# Lab notes: an antibody Fv on the KH type-2 domain of ribosomal protein uS3

The target was the KH type-2 domain of small ribosomal subunit protein uS3 from Mycoplasma capricolum subsp. capricolum. The binder was an antibody Fv, with one heavy and one light variable domain. The site was chemically mixed: strand residues of both charges lay beside greasy helix side chains and a loop with exposed backbone. A binder had to pair charges, cover hydrophobic patches and satisfy polar backbone groups all at once.

Every structure and every binding effect described here was computed, not measured.

Target sequence: IRTALFKLLKDAAVSKIDIERTTKDLTLFIKTARPAIVLGQEGKNIEKIVLAVRKTVKNKKLIVNVRVIE

Starting design: VH: QVQLQQSGAEVKKPGSSVKVSCKASGGDFSNNAMSWVRQAPGQGLEWMGGIVPLNDATNYAQKFQGRVTITADESTSTAYMELSSLRSEDTAVYYCAQWKLSINALAYWGKGTLVTVSS VL: SYVLTQPPSASGTPGQRVAISCSGSNSNSGRTLIHWYQQLPGAAPKLLIYSNSMRLSGVPDRFSGSNSGTSASLAISRLQSEDEADYYCAAQPRPGKDWVFGGGTKVTVL

Predicted starting complex, target first:
């Protein structure tokens, strides 16, 4: 997961990605100096991030949440 | 865009229950949590609980624990909120609000359902 | 038990700047994102600002949000009569769990 996300976000000044998982959801905390770049217009880049995470997890009912923090 | 259609206004007696529906059109019903938020006359917004339809995960505000039941039907894209043991203080407008993944917020709101509890 | 506290009211004259604070019971930790809603009389709430400072498409740029970690703020510059409404901050302190709304701020345009 981390390798795919850092590759996807290489130009977005991401300093840290924390991952917290429960039985029903997985949450990414993406720390960046440039939150607007990671999010994209109206958060459109979040969908790309979630798709990348979905490719690596087996549980199709796991809900992926993303928080972009500074 | 998502549109949320709520069931009509209801008048209830104390001690009874009410079940309000919220049908979503557009968007991804199964993956986006549906919350219920109420507003008593002249008061602020009060979150009651929510459900993720994909896996039926529910969370209820402590104030409503034991009185509220939230369910979802993926086949009809409809969420339901049932509040039992109604009191006059439960008179409020009840909103459904759908979370949007890309913005991590309750982005889409129904128009509200007025529930009046009176003897 | 997480609580968001807002002033009950704020006012200004057309063209002025009004700011509304939103303080969390845990000092708006670095992981808690603040969102702002406008509620016009008789209407459902409408999302204006998400994730502290991001404006939704169609929201005028005179609305801005910030979060210093101890307090969040919504600012309305160039105040107009149509901005007279109730404004709520909101957060989901634990991801995927409970939402919390502030008590609301009634903005009056004098």
């Amino acid at each position: 997961i981390r390798t795919a996300l850092f590759k996807l976000l290489k130009d977005a000044a991401v300093s840290k990605i924390d991952i917290e998982r429960t039985t029903k959801d997985l949450t990414l905390f993406i720390k960046t100096a440039r939150p607007a770049i990671v999010l994209g217009q109206e958060g459109k880049n979040i969908e790309k991030i979630v798709l990348a995470v979905r490719k690596t997890v087996k549980n199709k009912k796991l809900i992926v949440n993303v928080r972009v923090i500074e | 865009q998502v549109q949320l259609q709520q069931s009509g206004a209801e008048v209830k007696k104390p001690g009874s229950s009410v079940k309000v529906s919220c049908k979503a059109s557009g968007g991804d019903f199964s993956n986006n949590a549906m919350s219920w938020v109420r507003q008593a006359p002249g008061q602020g917004l009060e979150w009651m609980g929510g459900i993720v339809p994909l896996n039926d995960a529910t969370n209820y505000a402590q104030k409503f624990q034991g009185r509220v039941t939230i369910t979802a039907d993926e086949s009809t894209s409809t969420a339901y909120m049932e509040l039992s043991s109604l009191r006059s203080e439960d008179t409020a407008v009840y909103y459904c609000a759908q979370w949007k993944l890309s913005i991590n917020a309750l982005a889409y709101w129904g128009k509200g359902t007025l529930v009046t509890v009176s003897s | 038990s997480y609580v968001l506290t807002q002033p009950p009211s704020a006012s200004g004259t057309p063209g002025q700047r009004v700011a509304i604070s939103c303080s969390g019971s845990n000092s708006n930790s670095g992981r808690t994102l603040i969102h702002w809603y406008q509620q016009l009389p008789g209407a459902a709430p409408k999302l204006l600002i998400y994730s502290n400072s991001m404006r939704l498409s169609g929201v005028p740029d005179r609305f801005s949000g910030s979060n210093s970690g101890t307090s969040a703020s919504l600012a309305i510059s160039r105040l107009q009569s149509e901005d007279e409404a109730d404004y709520y901050c909101a957060a989901q302190p634990r991801p995927g769990k409970d939402w919390v709304f502030g008590g609301g701020t009634k903005v009056t345009v004098l």

Residues are numbered sequentially along each chain shown, not by an antibody scheme.

## Light G96N

Gly96 sat in CDR-L3 of the light chain, only grazing the target's Asn65. The swap gave this position a polar side chain. Against the starting design, G96N was predicted to win on binding, and it was carried forward. Asn96 hydrogen-bonded to the target's Asp25 and packed against it, while heavy Trp99 settled on Asn65. The likely reason is that an amide can satisfy an acidic neighbor where glycine has no side chain to offer.

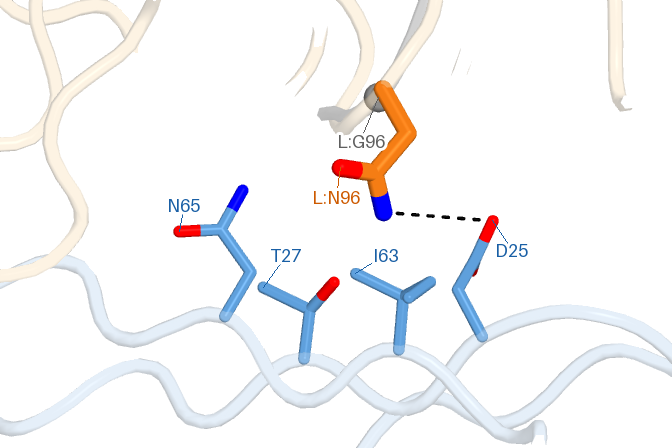
Light G96N, with the old side chain in gray, the new one in orange and the target's Asp25, Thr27, Ile63 and Asn65 in blue. Here and below, any dashes link polar atoms that lie close in one sampled model; the text goes by what most predictions agree on, which may be fewer bonds.

## Heavy L101G

Leu101, in CDR-H3 of the heavy chain, packed on the target's Ile46 and Val50. The swap removed its whole side chain. Here L101G was predicted to keep binding steady, so the best design so far stood. Gly101 had only a faint touch on Ile46, and heavy Ser102 lost its hydrogen bond to the backbone of Glu42, though heavy Asn55 now packed on Lys24. Perhaps the leucine's greasy contacts had been worth little; the contacts alone don't settle it.

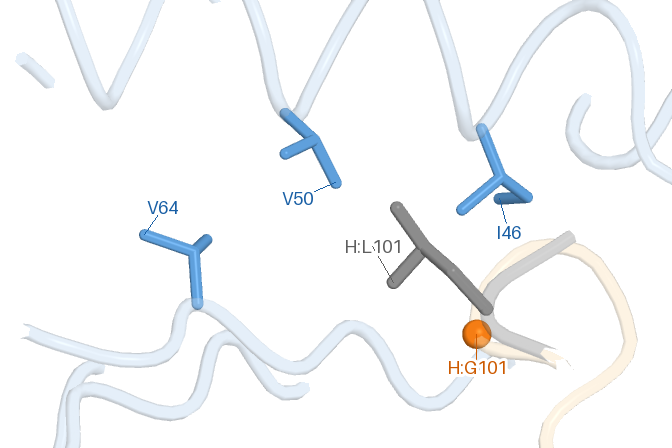
Heavy L101G, shown with the target's Ile46, Val50 and Val64.

## Light Y50L/L56R

Light Tyr50, a framework residue, used its side chain to hydrogen-bond to the backbone of the target's Gly43. Light Leu56, in CDR-L2, lay lightly against Glu42. The paired swap traded the first for a greasy residue and the second for a basic one. Y50L/L56R vs. the best design so far: weaker, by prediction. Arg56 did form a salt bridge with Glu42, but Leu50 only brushed Leu39, and heavy Trp99 and Leu101 lost their packing on Asn65, Ile46 and Val50. The new charge pair apparently didn't repay those losses, though the two swaps can't be judged apart.

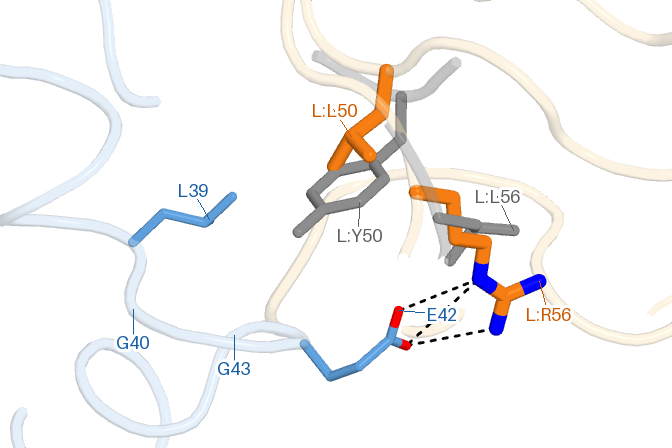
Light Y50L and L56R, shown with the target's Leu39, Gly40, Glu42 and Gly43.

## Light P93W/P95Y

Both prolines belonged to CDR-L3. Light Pro93 made a backbone hydrogen bond to the target's Arg67, and light Pro95 packed on Thr27 and Arg67. Both became large aromatics. Against the best design so far, P93W/P95Y was predicted to lose heavily on binding. Neither new side chain could be placed with confidence, so no contact can be read for them. Crowding from the added bulk is a plausible cause, but the pair doesn't show which swap did the harm.

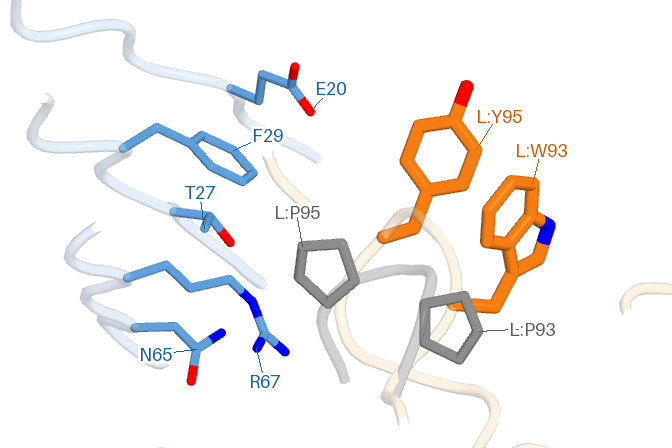
Light P93W and P95Y, shown with the target's Glu20, Thr27, Phe29, Asn65 and Arg67.

## Light P95W

This design changed light Pro95 alone, again from its place on the target's Thr27 and Arg67, and again to a large aromatic. Here P95W was predicted to lower binding by a wide margin. Trp95 itself packed on Thr27, Phe29 and Arg67, yet light Gln92 and Pro93 lost their backbone hydrogen bonds to Arg67, and heavy Trp99 came off Asn65. The bulky ring probably gained its own contacts at the expense of its neighbors'.

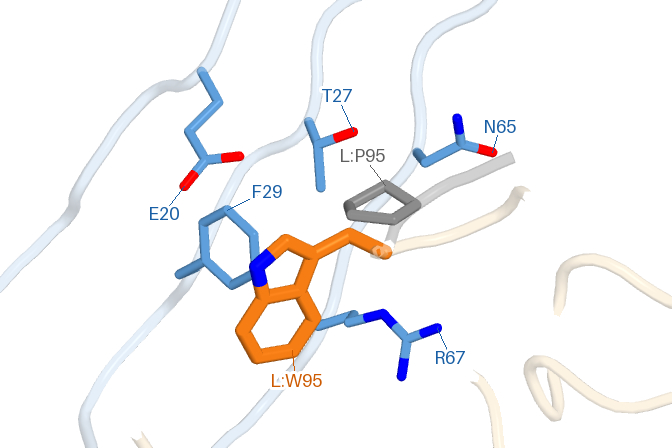
Light P95W, shown with the target's Glu20, Thr27, Phe29, Asn65 and Arg67.

## Heavy L54Y/light S57D

Heavy Leu54, in CDR-H2, packed on the target's Lys61 and Ile63. Light Ser57, in CDR-L2, made a backbone hydrogen bond to Glu42. The swaps brought in a phenol and an acid. L54Y/S57D vs. the best design so far: weaker, by prediction. Tyr54 kept the packing and added a side-chain hydrogen bond to the backbone of Lys61, but heavy Asn55 lost its own bond there. Asp57 kept the backbone bond and reached Gln41, yet placed its negative charge near Glu42. That repulsion may have contributed, though the swaps weren't separated.

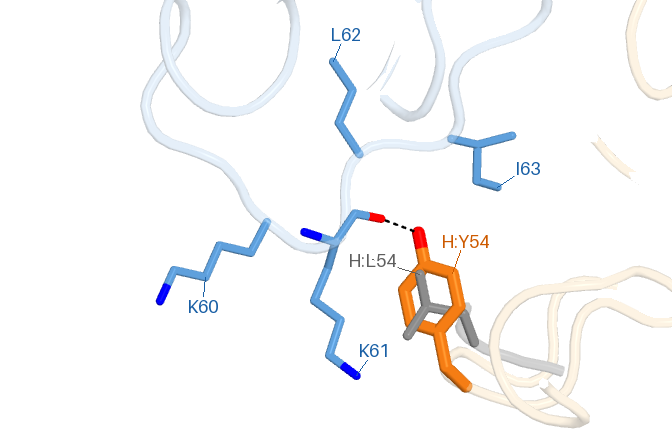
Heavy L54Y, shown with the target's Lys60, Lys61, Leu62 and Ile63.

## Heavy N104D/light T32I

Heavy Asn104, in CDR-H3, used its side chain to hydrogen-bond to the backbone of the target's Val66. Light Thr32, in CDR-L1, barely reached Arg67. The first swap added a negative charge, the second a greasy side chain. Against the best design so far, N104D/T32I was predicted to win on binding, and both swaps were carried forward. Asp104 formed a salt bridge with Arg67 and a hydrogen bond to Asn65, while Ile32 touched no more than threonine had. The new charge pair is the likelier source of the gain, but the swaps were made together.

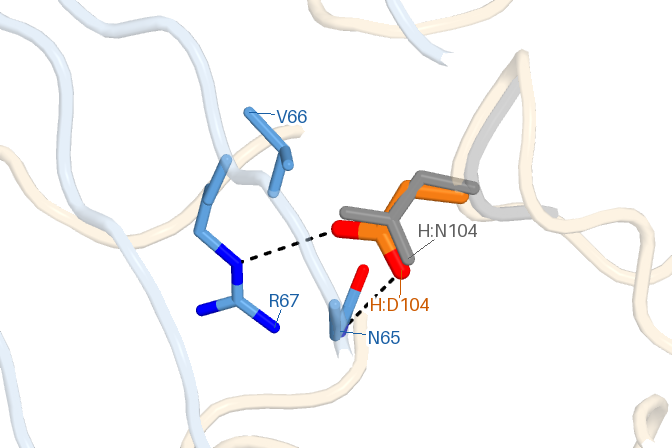
Heavy N104D, shown with the target's Asn65, Val66 and Arg67.

## Heavy S102N/D104E

Heavy Ser102 packed on the target's Gly43 and hydrogen-bonded through its side chain to the backbone of Glu42. Heavy Asp104 held Arg67 in a salt bridge and bonded to Asn65. Each swap lengthened a CDR-H3 side chain while keeping its general character. Here S102N/D104E was predicted to lower binding. Asn102 bonded to Glu47 instead, and Glu104 packed on Asn65 and Val66 and bonded to Val66's backbone, without the salt bridge to Arg67. Losing that charge pair may explain the drop, though Asn102 could share the blame.

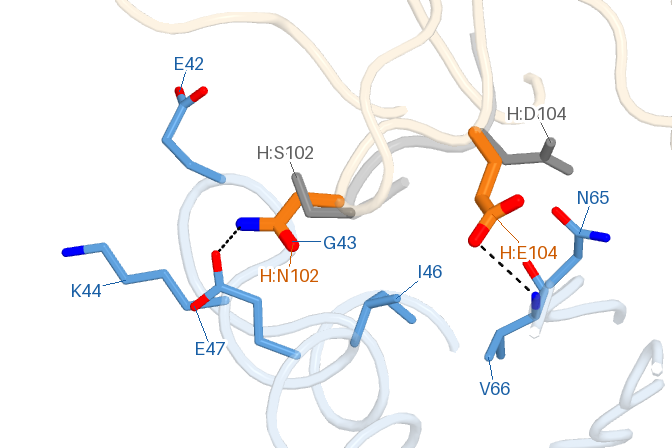
Heavy S102N and D104E, shown with the target's Glu42, Gly43, Lys44, Ile46, Glu47, Asn65 and Val66.

## Heavy L101Q

Heavy Leu101 now packed only on the target's Val50. The swap replaced it with a polar side chain of similar length. L101Q vs. the best design so far: stronger, by prediction, and it was carried forward. Gln101 still packed on Val50 and added a side-chain hydrogen bond to the backbone of Val64. Light Asn96 also gained a bond to Asn65, although heavy Ser102 and Asp104 lost their bonds to Glu42's backbone and Asn65. Gln101's amide probably helped by meeting a polar backbone group that leucine could not.

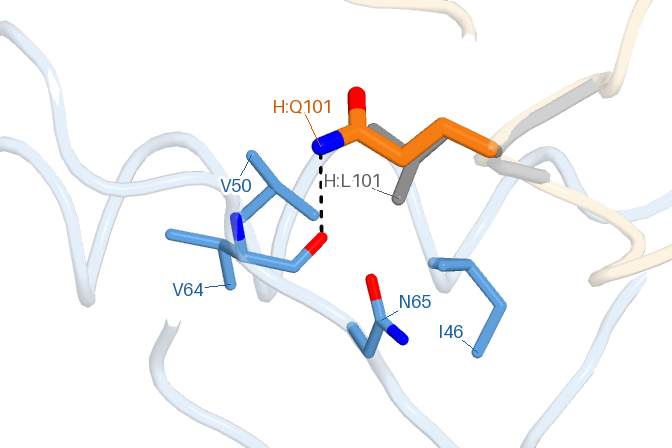
Heavy L101Q, shown with the target's Ile46, Val50, Val64 and Asn65.

## Light G30R

Light Gly30, in CDR-L1, barely met the target's Ile69. The swap gave it a long, positively charged side chain. Against the best design so far, G30R was predicted to tie on binding, and it was not kept. Arg30 came near the target's Lys31, a like charge, and light Asn96 lost its hydrogen bond to Asp25. With no attractive partner, the arginine had little evident way to help.

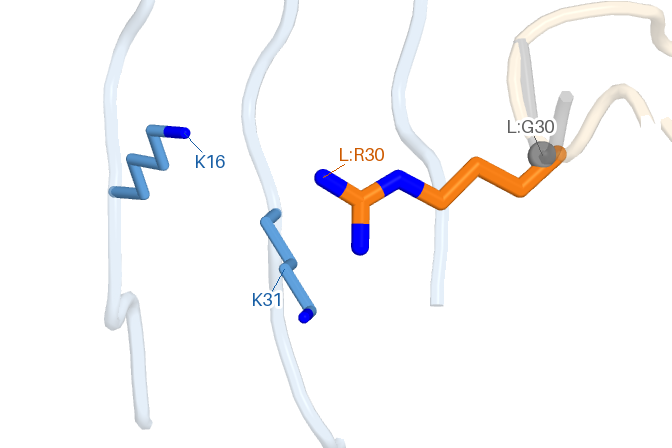
Light G30R, shown with the target's Lys16 and Lys31.

## Light R31K/P95E

Light Arg31, in CDR-L1, formed salt bridges with the target's Asp18 and Glu20, packed on Phe29 and made a backbone hydrogen bond to Arg67. Light Pro95 packed on Thr27, Phe29 and Arg67. One swap kept the positive charge; the other introduced a negative one. Here R31K/P95E was predicted to lower binding. Lys31 of the light chain met Glu70 instead, through a backbone-to-backbone hydrogen bond and packing, and Glu95 held no steady contact. Losing the acidic partners probably hurt, but the separate effects are unknown.

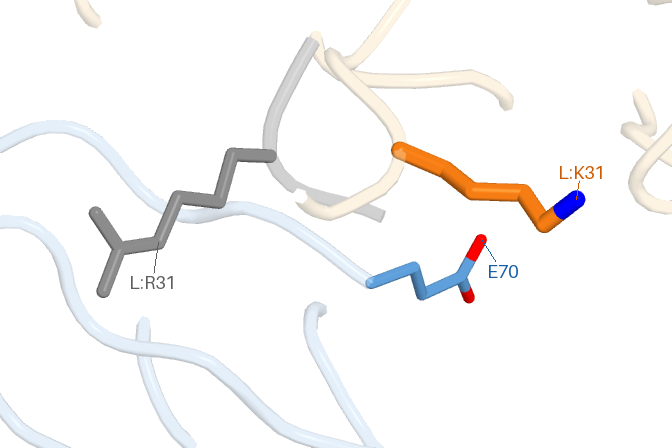
Light R31K, with the old binder laid onto the new pose, shown with the target's Glu70.

## Heavy D56Y

Heavy Asp56, in CDR-H2, had only a marginal contact with the target's Lys24. The swap exchanged its charge for an aromatic ring. D56Y vs. the best design so far: equivalent, by prediction, so aspartate stayed. Tyr56 touched Lys24 just as lightly, which suggests that this position lies too far out to matter much.

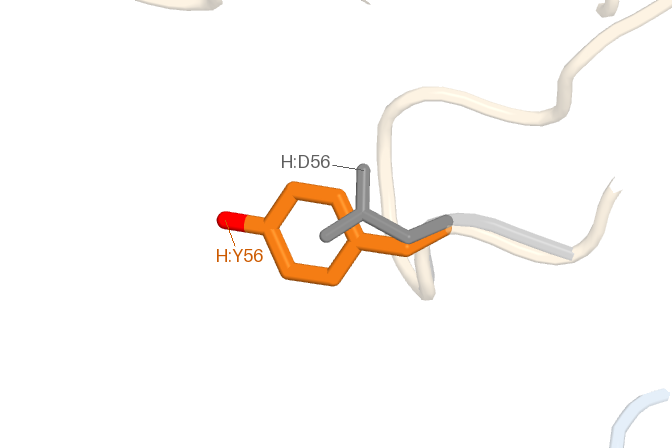
Heavy D56Y, where no target residue is close enough to be drawn.

## Heavy V52T

Heavy Val52, in CDR-H2, packed on the target's Ile63. The swap kept the size similar but added a hydroxyl. Against the best design so far, V52T was predicted to tie on binding, and valine stayed. Thr52 still packed on Ile63, while light Asn96 lost its hydrogen bond to Asp25. The similar size of the two side chains probably accounts for the even result.

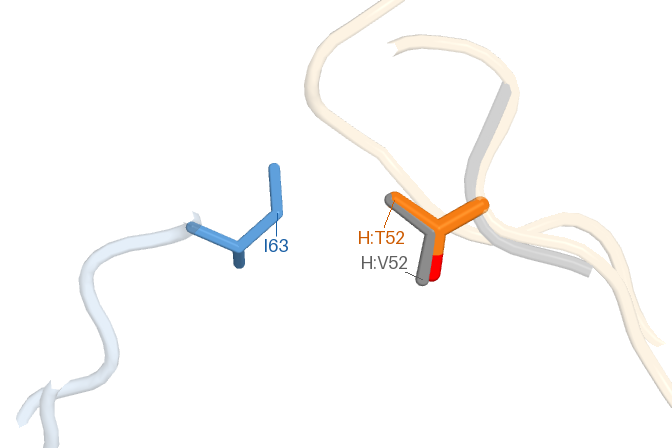
Heavy V52T, shown with the target's Ile63.

## Light P95N

Light Pro95 was again packed on the target's Thr27, Phe29 and Arg67. This swap put a small polar amide in its place. Here P95N was predicted to lower binding. Asn95 barely touched Arg67, light Pro93 lost its backbone hydrogen bond to Arg67, and light Asn96 let go of Asp25. The amide seems a poor substitute for proline's nonpolar packing.

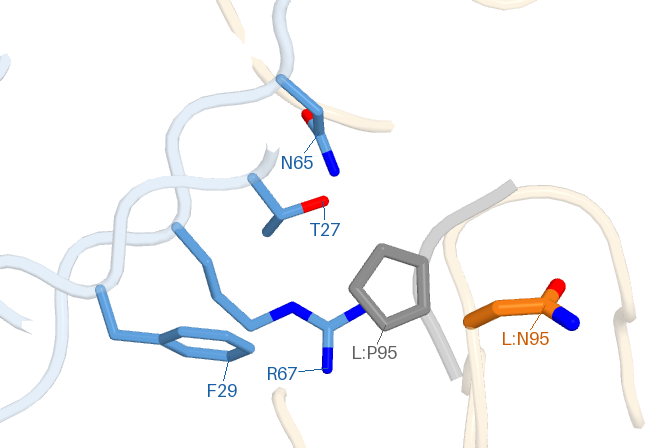
Light P95N, shown with the target's Thr27, Phe29, Asn65 and Arg67.

## Light N96Y

Light Asn96 packed on the target's Asp25 and hydrogen-bonded to both Asp25 and Asn65. The swap offered a larger, aromatic side chain. N96Y vs. the best design so far: weaker, by prediction. Tyr96 packed on Asp25, Ile63 and Asn65, and light Lys97 gained a salt bridge with Asp25, but Asn96's hydrogen bonds were gone, as was light Pro93's to Arg67. Broader packing apparently didn't make up for the lost polar contacts.

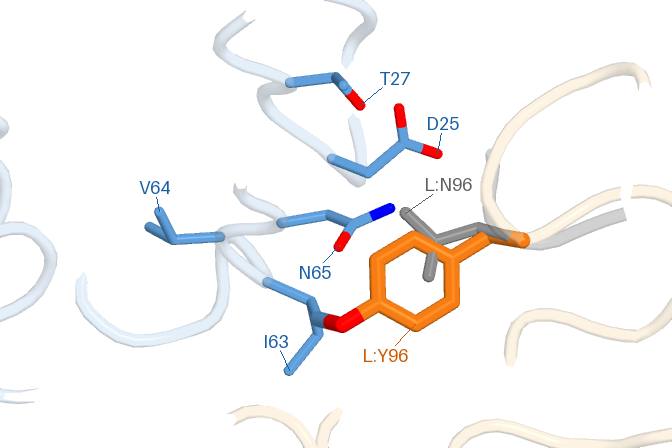
Light N96Y, shown with the target's Asp25, Thr27, Ile63, Val64 and Asn65.

## The final design

The best design overall was the one reached with heavy L101Q, which also carried heavy N104D and light G96N and T32I. Its predicted binding was far better than the starting design's, and its modelled interface was confident.

Final design: VH: QVQLQQSGAEVKKPGSSVKVSCKASGGDFSNNAMSWVRQAPGQGLEWMGGIVPLNDATNYAQKFQGRVTITADESTSTAYMELSSLRSEDTAVYYCAQWKQSIDALAYWGKGTLVTVSS VL: SYVLTQPPSASGTPGQRVAISCSGSNSNSGRILIHWYQQLPGAAPKLLIYSNSMRLSGVPDRFSGSNSGTSASLAISRLQSEDEADYYCAAQPRPNKDWVFGGGTKVTVL

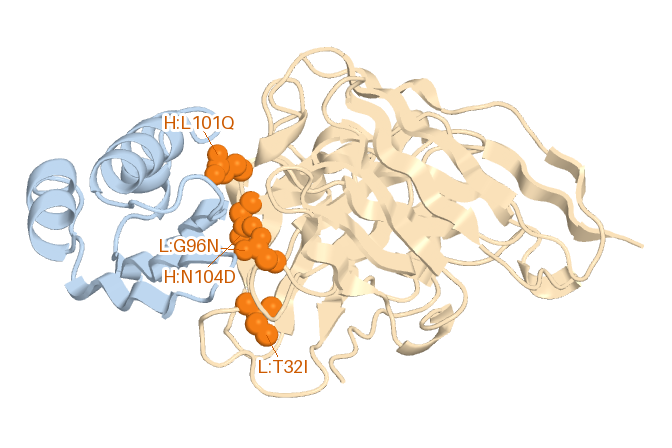
The whole final complex, with the target in pale blue, the binder in pale orange and the side chains that differ from the start as orange spheres.

## What this target wants from a binder

The predictions favor a compact, polar CDR-L3 tip. At light 96, asparagine suited Asp25 and Asn65 better than either glycine or tyrosine. At light 95, proline outdid tryptophan and asparagine when each was tried alone; tyrosine and glutamate also fared worse there, but in paired swaps. Large aromatics are best avoided at this position, even when they appear to pack well.

Arg67 appears to want a negative partner of the right length. Aspartate at heavy 104 supplied one, and glutamate did not, though both were tested alongside other swaps. Across the interface, light Arg31 paired with Asp18 and Glu20; the design that replaced it with lysine was weaker, but also changed Pro95.

At heavy 101, the predictions favor glutamine, which can lie on Val50 and still bond to the backbone of Val64. Leucine and glycine had tied there in an earlier background, so grease alone seems to earn little. Near Glu42, added negative charge looks unwise, and an added arginine was no remedy in its paired test.

Heavy 52 tolerated valine or threonine against Ile63, while heavy 56 and light 30 changed little when swapped. Effort is better spent on the central polar and charged contacts, provided that the neighboring loops keep their places.